The target was a bacterial MPN domain-containing protein.

Target sequence: MALPTLVIRADAETGIRRHGREAYPHECCGALFGRDQLVTEAFALPNATEEGARRRFLVRPVDYRAAERRAIELGEELVGFYHSHPDHPARPSRYDLDHAWPVFAYVIVSVEGGNPVALTSWRLREDRSAFDEEPVAVEPDSEKKTGDGRQETGEA

Starting minibinder sequence: QKKPAILYYMDNNGKRYRFDSYYDLQEAVIEAYRSGKLSKKVKLYLEKKGKLYPGPIPSILPFAKQ

A model of the two together, with the target as the first chain:
């Protein structure tokens, strides 16, 4: 029933919302890095969408290469993608379904009147029949590890 | 250590070709399509935890016309 929560570090979540605000009224997109259900970095990709086309998310081969190279540089994994919906709900389109892989998180930020008002995450079912929404939580940026795990206070 | 994605395309004869990056998969499919070795019915797959999952429909083929 419930998908596991996608945890996004605060600076990555802020970056996604800022990108959506800055690109408004145009769609923006980017890659998400981390591991499993944790997003540690958001990486902006060029907006190549046709003017007037909305709710489209298509990753070109050159953009996949850039994202894969960046993940290697960081020592992280490509865990998903984000894009914005200017003046539309944060829900995936049929076009998104046809072009998605089932192992990625697909984060959508709704930007209404230039304001990022909603951020959701979705996963395509293994049989490609539908996207299921996964809960999103924002985690404070980790206070860089001090070499001793005991320093983690206030965390769940 | 996280492993790279394991990806396949399957040709019309049912033979599978294995890749460990999305870029390498796309380039191989584009090249095979341009050379006439594949048709529009190419099937893409992802392996996760030993199981194969169907990938996107061949809409990536528009890039092969560049």
């Amino acid at each position: 029933m419930a998908l596991p929560t996608l945890v996004i570090r605060a600076d990555a979540e802020t970056g996604i919302r800022r990108h959506g605000r800055e690109a408004y009224p145009h769609e923006c997109c980017g890659a998400l890095f981390g591991r499993d259900q944790l997003v540690t970095e958001a990486f902006a990709l060029p907006n190549a969408t046709e003017e007037g086309a909305r709710r489209r998310f298509l990753v070109r081969p050159v953009d996949y290469r850039a994202a894969e190279r960046r993940a290697i540089e960081l020592g992280e994994e490509l865990v998903g993608f984000y894009h914005s919906h200017p003046d539309h709900p944060a829900r995936p389109s049929r076009y998104d379904l046809d072009h998605a892989w089932p192992v990625f998180a697909y984060v959508i930020v709704s930007v209404e009147g230039g304001n990022p008002v909603a951020l959701t995450s979705w996963r395509l079912r293994e049989d490609r029949s539908a996207f299921d929404e996964e809960p999103v939580a924002v985690e404070p940026d980790s206070e860089k590890k001090t070499g001793d795990g005991r320093q983690e206070t206030g965390e769940a | 250590q996280k492993k790279p994605a394991i990806l396949y395309y399957m040709d019309n004869n049912g033979k599978r070709y294995r890749f460990d990056s999305y870029y390498d998969l796309q380039e191989a499919v584009i090249e095979a399509y341009r050379s006439g070795k594949l048709s529009k019915k190419v099937k893409l797959y992802l392996e996760k935890k030993g199981k194969l999952y169907p990938g996107p429909i061949p809409s990536i083929l528009p890039f092969a016309k560049q």

All structures and binding changes were computed rather than measured, and reflect how a structure prediction model judged each variant's interface.

## Candidate 1

Lys2Leu + Pro56His altered two binder loop residues: Lys2 grazed target Asp36, while Pro56 rested against target His99, Ala100 and Trp101. The candidate ranked worse than the starting sequence, which remained the parent. The model could not place it confidently, so no contacts were available to explain the decline.

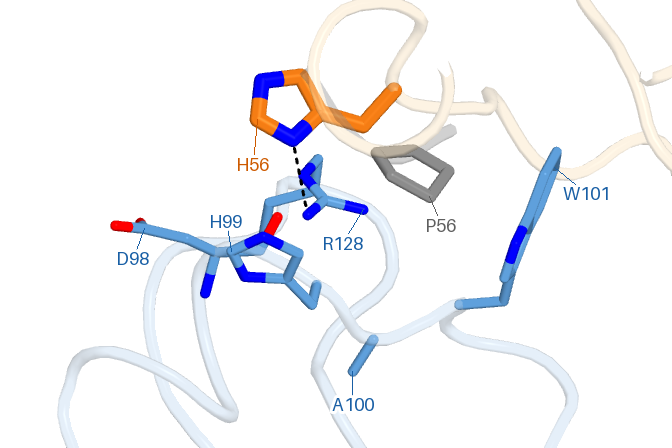
Pro56His beside target Asp98 to Trp101 and Arg128, with the old side chain gray, the new one orange and target residues blue. In every panel, a dashed line is a polar contact in that particular model; the text counts only contacts that most of the models share.

## Candidate 2

Tyr23Trp + Pro56Ile replaced the same proline and a first-helix tyrosine that lay against target Arg65 and hydrogen-bonded to it. By the model, binding became less likely. No reliable pose emerged; losing either the tyrosine hydroxyl or the rigid proline ring may have mattered.

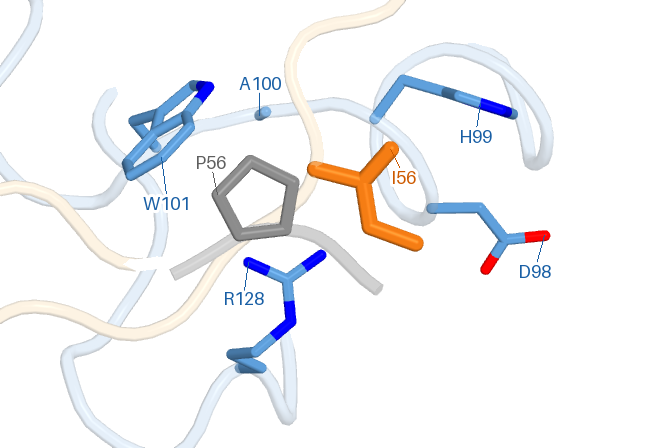
Pro56Ile beside target Asp98 to Trp101 and Arg128.

## Candidate 3

Tyr23Trp + Ser59Tyr paired that helix mutation with one at a loop serine touching target His99. It also ranked worse than the parent sequence. Its placement was uncertain, leaving crowding by the larger rings only a possibility.

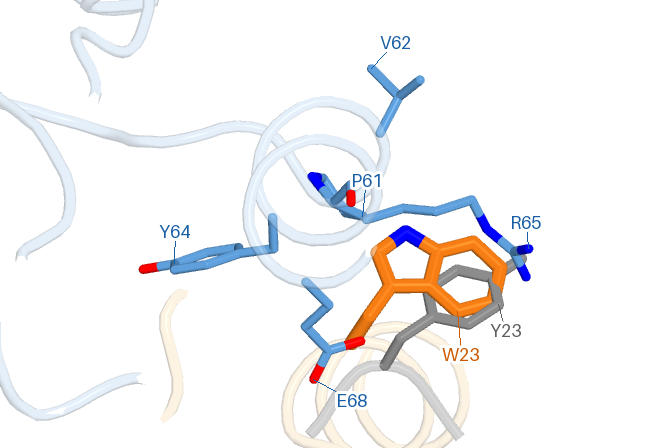
Tyr23Trp near target Pro61, Tyr64, Arg65 and Glu68.

## Candidate 4

Pro58Ala changed a loop residue that had no consistent target contact. The candidate ranked far better and became the parent sequence. Ala58 settled against target Asp98 and His99 and formed a backbone hydrogen bond to His99. Binder Pro54 gained one to target Arg128, and binder Pro62 met target Leu58, although binder Ile57 left Asp98. Removing proline frees a backbone NH and relaxes the chain, which probably let the loop fit the surface.

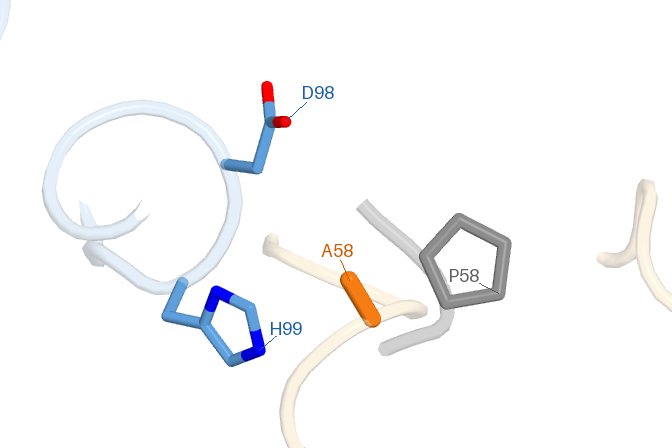
Pro58Ala beside target Asp98 and His99, with the old binder superposed on the new pose.

## Candidate 5

Leu46Met + Pro56Trp + Ala58Asn changed a strand leucine touching target Trp101 and Val103, and two loop residues that together covered target Asp98 to Trp101. These mutations were predicted to destabilize the complex greatly. Without a dependable pose, their effects could not be separated, though tryptophan may have been too bulky for the proline's site.

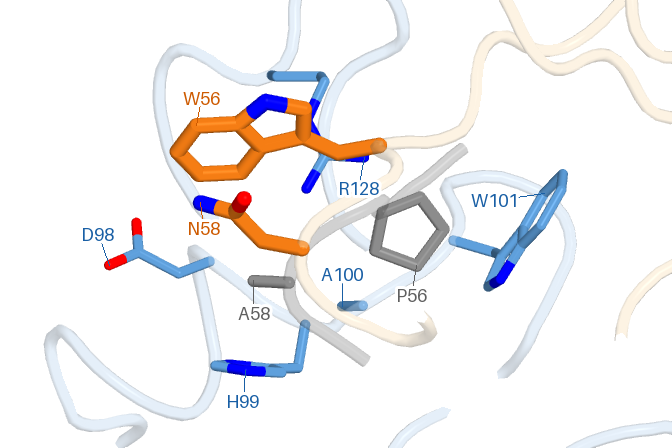
Pro56Trp and Ala58Asn near target Asp98 to Trp101 and Arg128.

## Candidate 6

In Glu27Leu + Ala58Lys, the helical glutamate had only brushed target Pro61, whereas the alanine had engaged target Asp98 and His99. The ranking was essentially unchanged, and the parent sequence was kept. Leu27 found no lasting partner. Lys58 formed a salt bridge with Asp98 but gave up His99, suggesting that the gain and loss roughly cancelled.

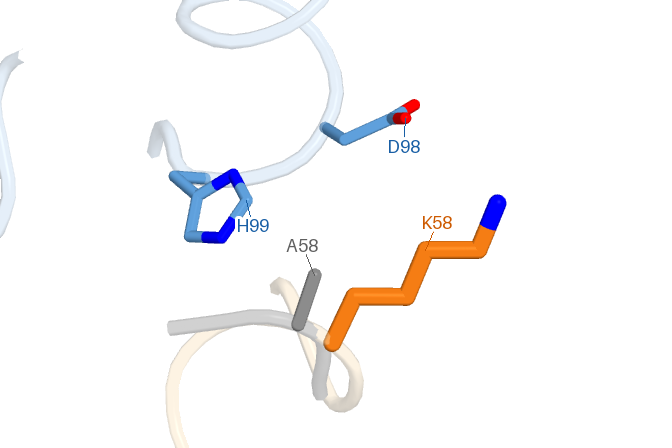
Ala58Lys beside target Asp98 and His99.

## Candidate 7

Leu46Ile + Ser59Leu + Phe63Met altered the leucine on target Trp101 and Val103, the serine on target His99, and a second-helix phenylalanine spanning target Ala48 and Leu58 to Pro61. The candidate ranked worse. Ile46 added target Pro102, but Leu59 made only glancing contacts, and Met63 retained just Arg60 and Pro61. Loss of the broad aromatic surface was a plausible cause, though it was not tested alone.

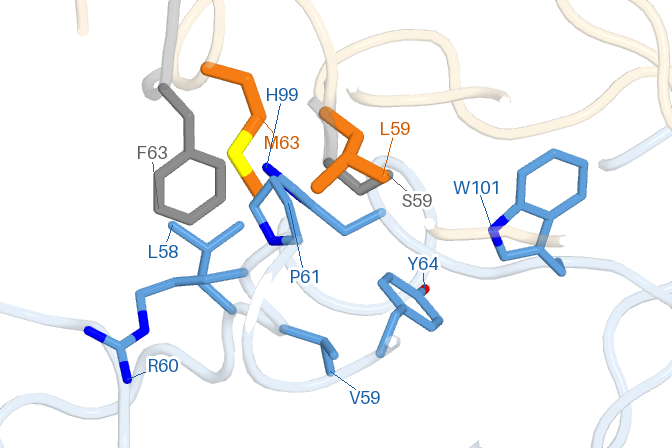
Phe63Met and Ser59Leu near target Leu58 to Pro61, Tyr64, His99 and Trp101.

## Candidate 8

Gln26Met + Lys48His replaced a helical glutamine lying on target Pro61 and Tyr64 and a strand lysine that skimmed target Val103. The model judged this candidate more likely to bind, and it became the parent sequence. Met26 kept the glutamine's partners, His48 sat against Val103, and binder Ser59 now hydrogen-bonded to the backbone of target His99. Either mutation may have improved the match to these largely nonpolar surfaces.

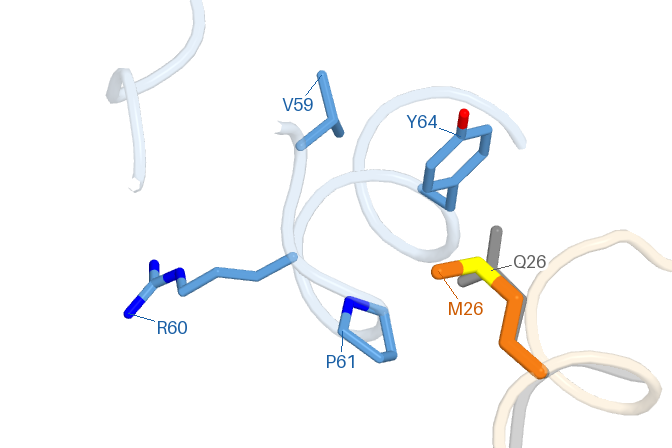
Gln26Met beside target Val59 to Pro61 and Tyr64.

## Candidate 9

Lys2Trp + Ser21Asn changed loop residues that, respectively, touched target Ile72 and grazed target Glu68. Predicted binding stayed about the same, and neither mutation was retained. Trp2 only brushed target Glu76, and Asn21 still scarcely reached Glu68, consistent with both positions being peripheral.

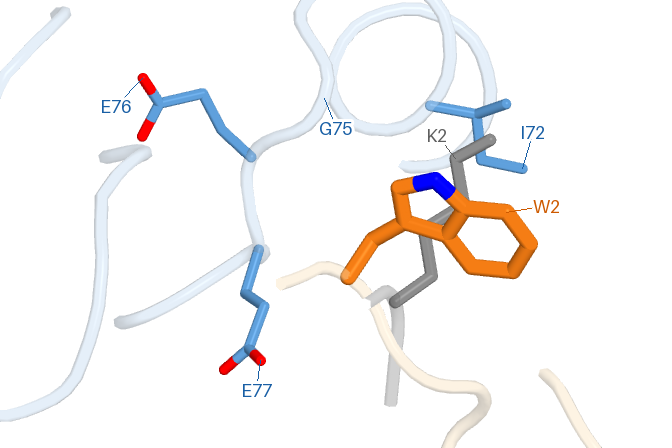
Lys2Trp near target Ile72 and Gly75 to Glu77.

## Candidate 10

Ser59Pro removed the serine that hydrogen-bonded to the backbone of target His99. The candidate ranked far worse. Pro59 made no persistent contact, and binder Tyr22 lost target Glu68 and Phe104. In this background, proline apparently sacrificed the hydrogen bond without supplying packing of its own.

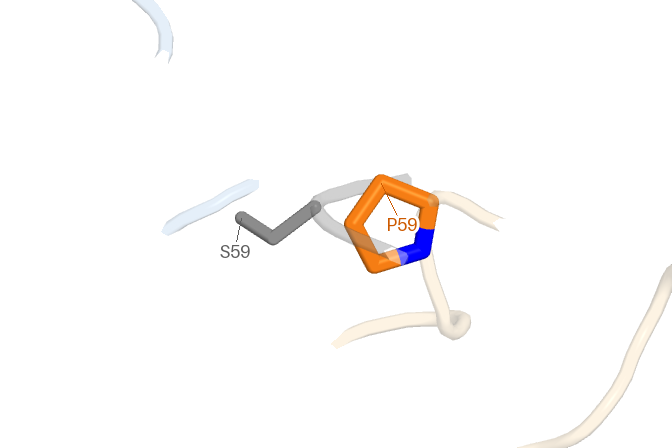
Ser59Pro, with the old binder superposed on the new pose and no target residue near enough to draw.

## Candidate 11

Pro54Trp + Pro56Lys replaced the strand proline adjoining target Arg128 and the loop proline on target His99 to Trp101. Strong destabilization of the complex was predicted. Trp54 preserved the packing and backbone hydrogen bond with Arg128. Lys56 left the proline's partners for a salt bridge with target Asp98, bringing its positive charge close to Arg128. Repulsion and lost packing may have outweighed the new ion pair.

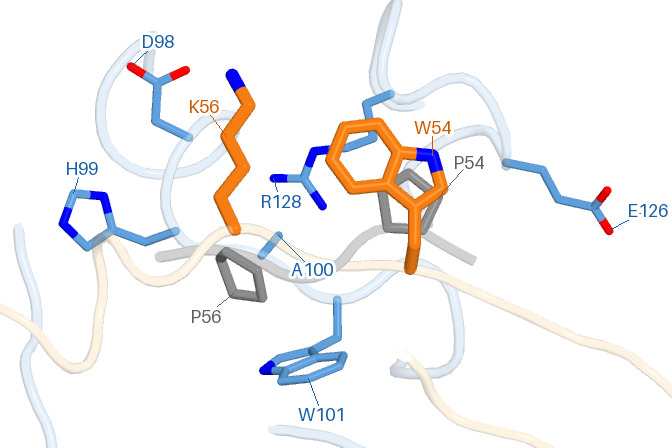
Pro56Lys and Pro54Trp near target Asp98 to Trp101, Glu126 and Arg128.

## Candidate 12

Ala5Ile + Lys40Asp + Ser59Pro changed two loop residues lacking stable target contacts, along with the serine bonded to target His99. The candidate ranked better, and all three mutations entered the parent sequence. Pro59 now nestled against target His99 and Trp101, and binder Pro56 reached target Arg128, while Ile5 and Asp40 remained unengaged. Since Ser59Pro alone had ranked far worse, one or both companions presumably acted indirectly; the contacts did not reveal how.

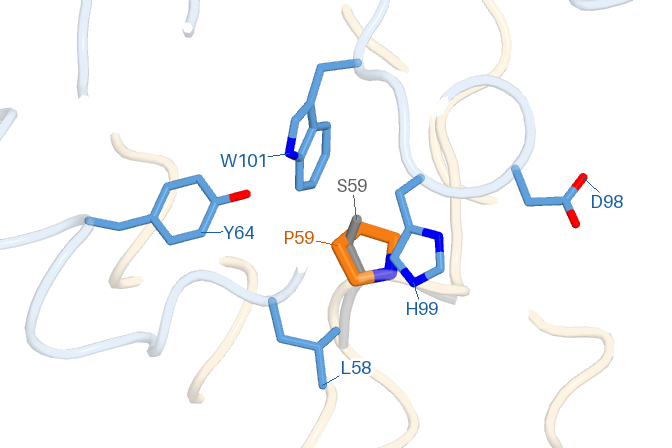
Ser59Pro near target Leu58, Tyr64, Asp98, His99 and Trp101.

## Candidate 13

Lys2Asn + Met26His replaced a lysine now skimming target Glu77 and the methionine on target Pro61 and Tyr64. By the model, binding became far less likely. Asn2 had no regular partner, and His26 kept the methionine's neighbors, but binder Tyr22, Tyr53 and Pro59 lost target Leu78, Val103 and Trp101, respectively. A rigid, polar ring at position 26 may have shifted the binder, though Asn2 could also have contributed.

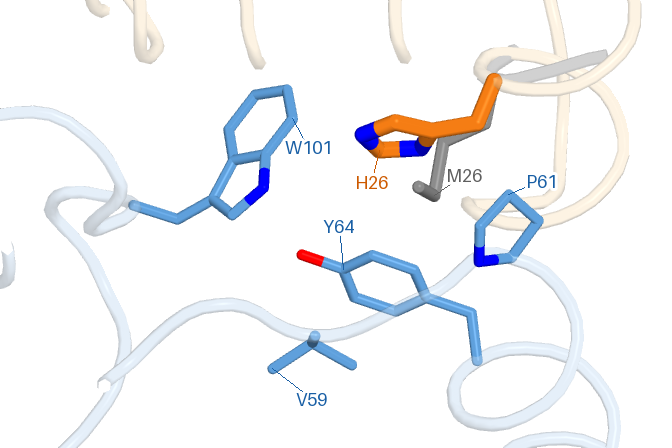
Met26His near target Val59, Pro61, Tyr64 and Trp101.

## Candidate 14

Pro54Arg + Pro59Gln exchanged the proline on target Arg128 and the one on target His99 and Trp101. This candidate ranked far worse than the parent sequence. Arg54 kept the backbone hydrogen bond but set a like charge beside Arg128, while Gln59 touched only His99. Charge repulsion and reduced packing on Trp101 were both credible causes.

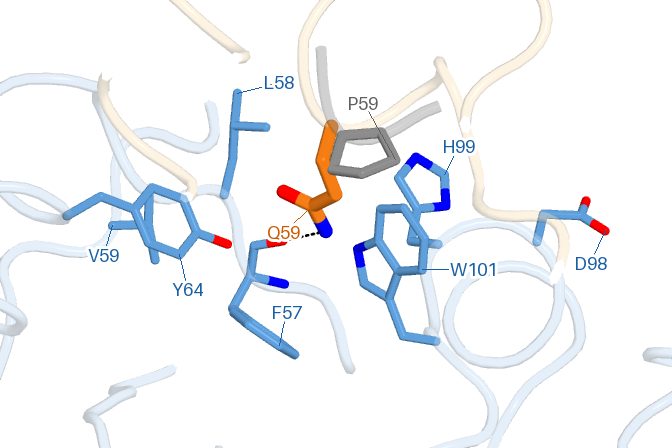
Pro59Gln near target Phe57 to Val59, Tyr64, Asp98, His99 and Trp101.

## Candidate 15

Gly55Gln added a side chain where the loop lightly touched target Pro102 and Arg128. The mutation was predicted to destabilize the complex. Gln55 contacted target Trp101 and Pro102 and hydrogen-bonded to Arg128 and the target Ala100 backbone. However, binder Pro54 lost Arg128 and binder Pro56 lost target His99, suggesting that the new interactions displaced more useful ones.

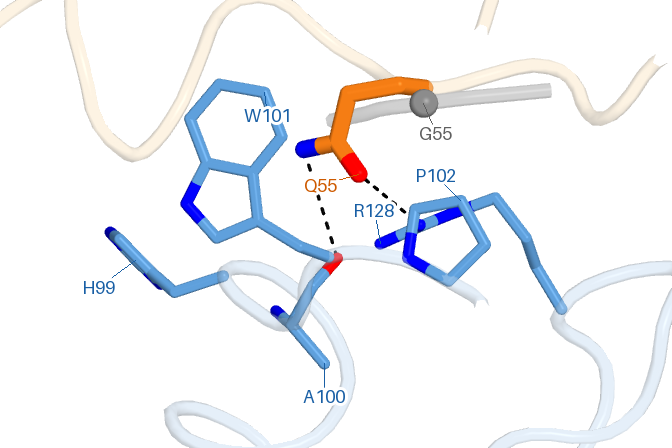
Gly55Gln beside target His99 to Pro102 and Arg128.

## Candidate 16

Ile30Tyr enlarged a first-helix residue that just reached target Pro61. The candidate ranked far worse. No trustworthy pose was obtained, so any clash or disturbance of the binder's fold remained conjectural.

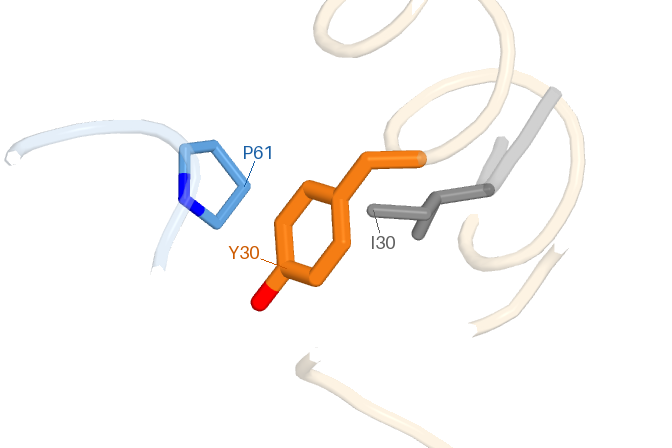
Ile30Tyr beside target Pro61.

## Candidate 17

Met26Ala shortened the side chain lying across target Pro61 and Tyr64. The model rated binding much less likely. Ala26 retained Pro61 but lost Tyr64, and binder Tyr22 lost its packing against target Glu68, Leu78 and Phe104. Together with the glutamine and histidine variants, this suggested that a long, flexible side chain here helped seat the helix.

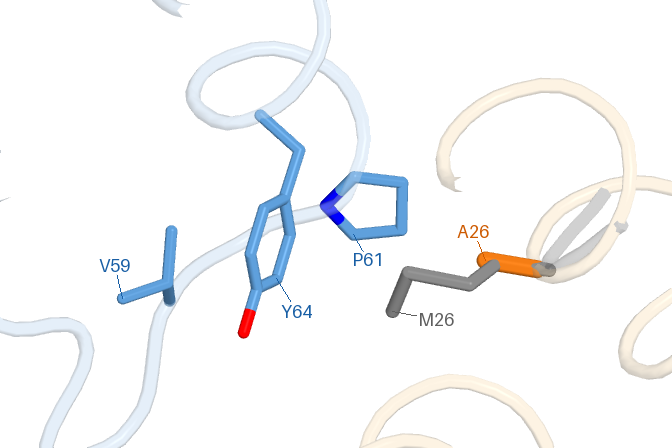
Met26Ala near target Val59, Pro61 and Tyr64.

## The final design and the target's preferences

Candidate 12 was the best overall. It carried Ala5Ile + Gln26Met + Lys40Asp + Lys48His + Pro58Ala + Ser59Pro and ranked far better than the start, with a confidently predicted interface.

Final sequence: QKKPIILYYMDNNGKRYRFDSYYDLMEAVIEAYRSGKLSDKVKLYLEHKGKLYPGPIAPILPFAKQ

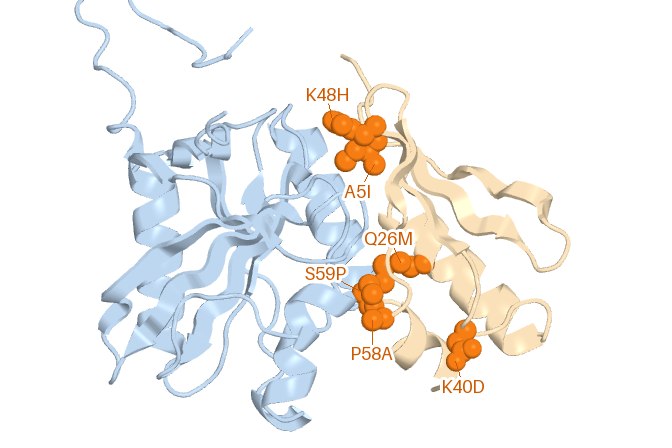
The final complex, with the target pale blue, the binder pale orange and side chains differing from the start as orange spheres.

The predictions favored a compact binder loop along target Asp98 to Trp101: glycine at 55, proline at 56 and, most clearly, alanine in place of proline at 58. Proline at 59 was favored only alongside Ala5Ile + Lys40Asp. On the binder's first helix, they favored flexible, nonpolar Met26 against target Pro61 and Tyr64, accompanied by aromatic Tyr22 and aliphatic Leu25 on target Trp101, and Tyr23 hydrogen-bonding to target Arg65. Binder Phe63 supplied an aromatic face to target Leu58 to Pro61. On the strands, binder Leu46, His48 and Tyr53 covered target Val103, binder Lys51 paired with target Glu126, and the binder's Pro54 backbone engaged target Arg128.

The model disfavored alanine at binder position 26, tyrosine at 30 and glutamine at 55. Combined mutations also argued, less directly, against replacing binder Tyr23, Pro56 or Phe63, and against placing positive charge near target Arg128.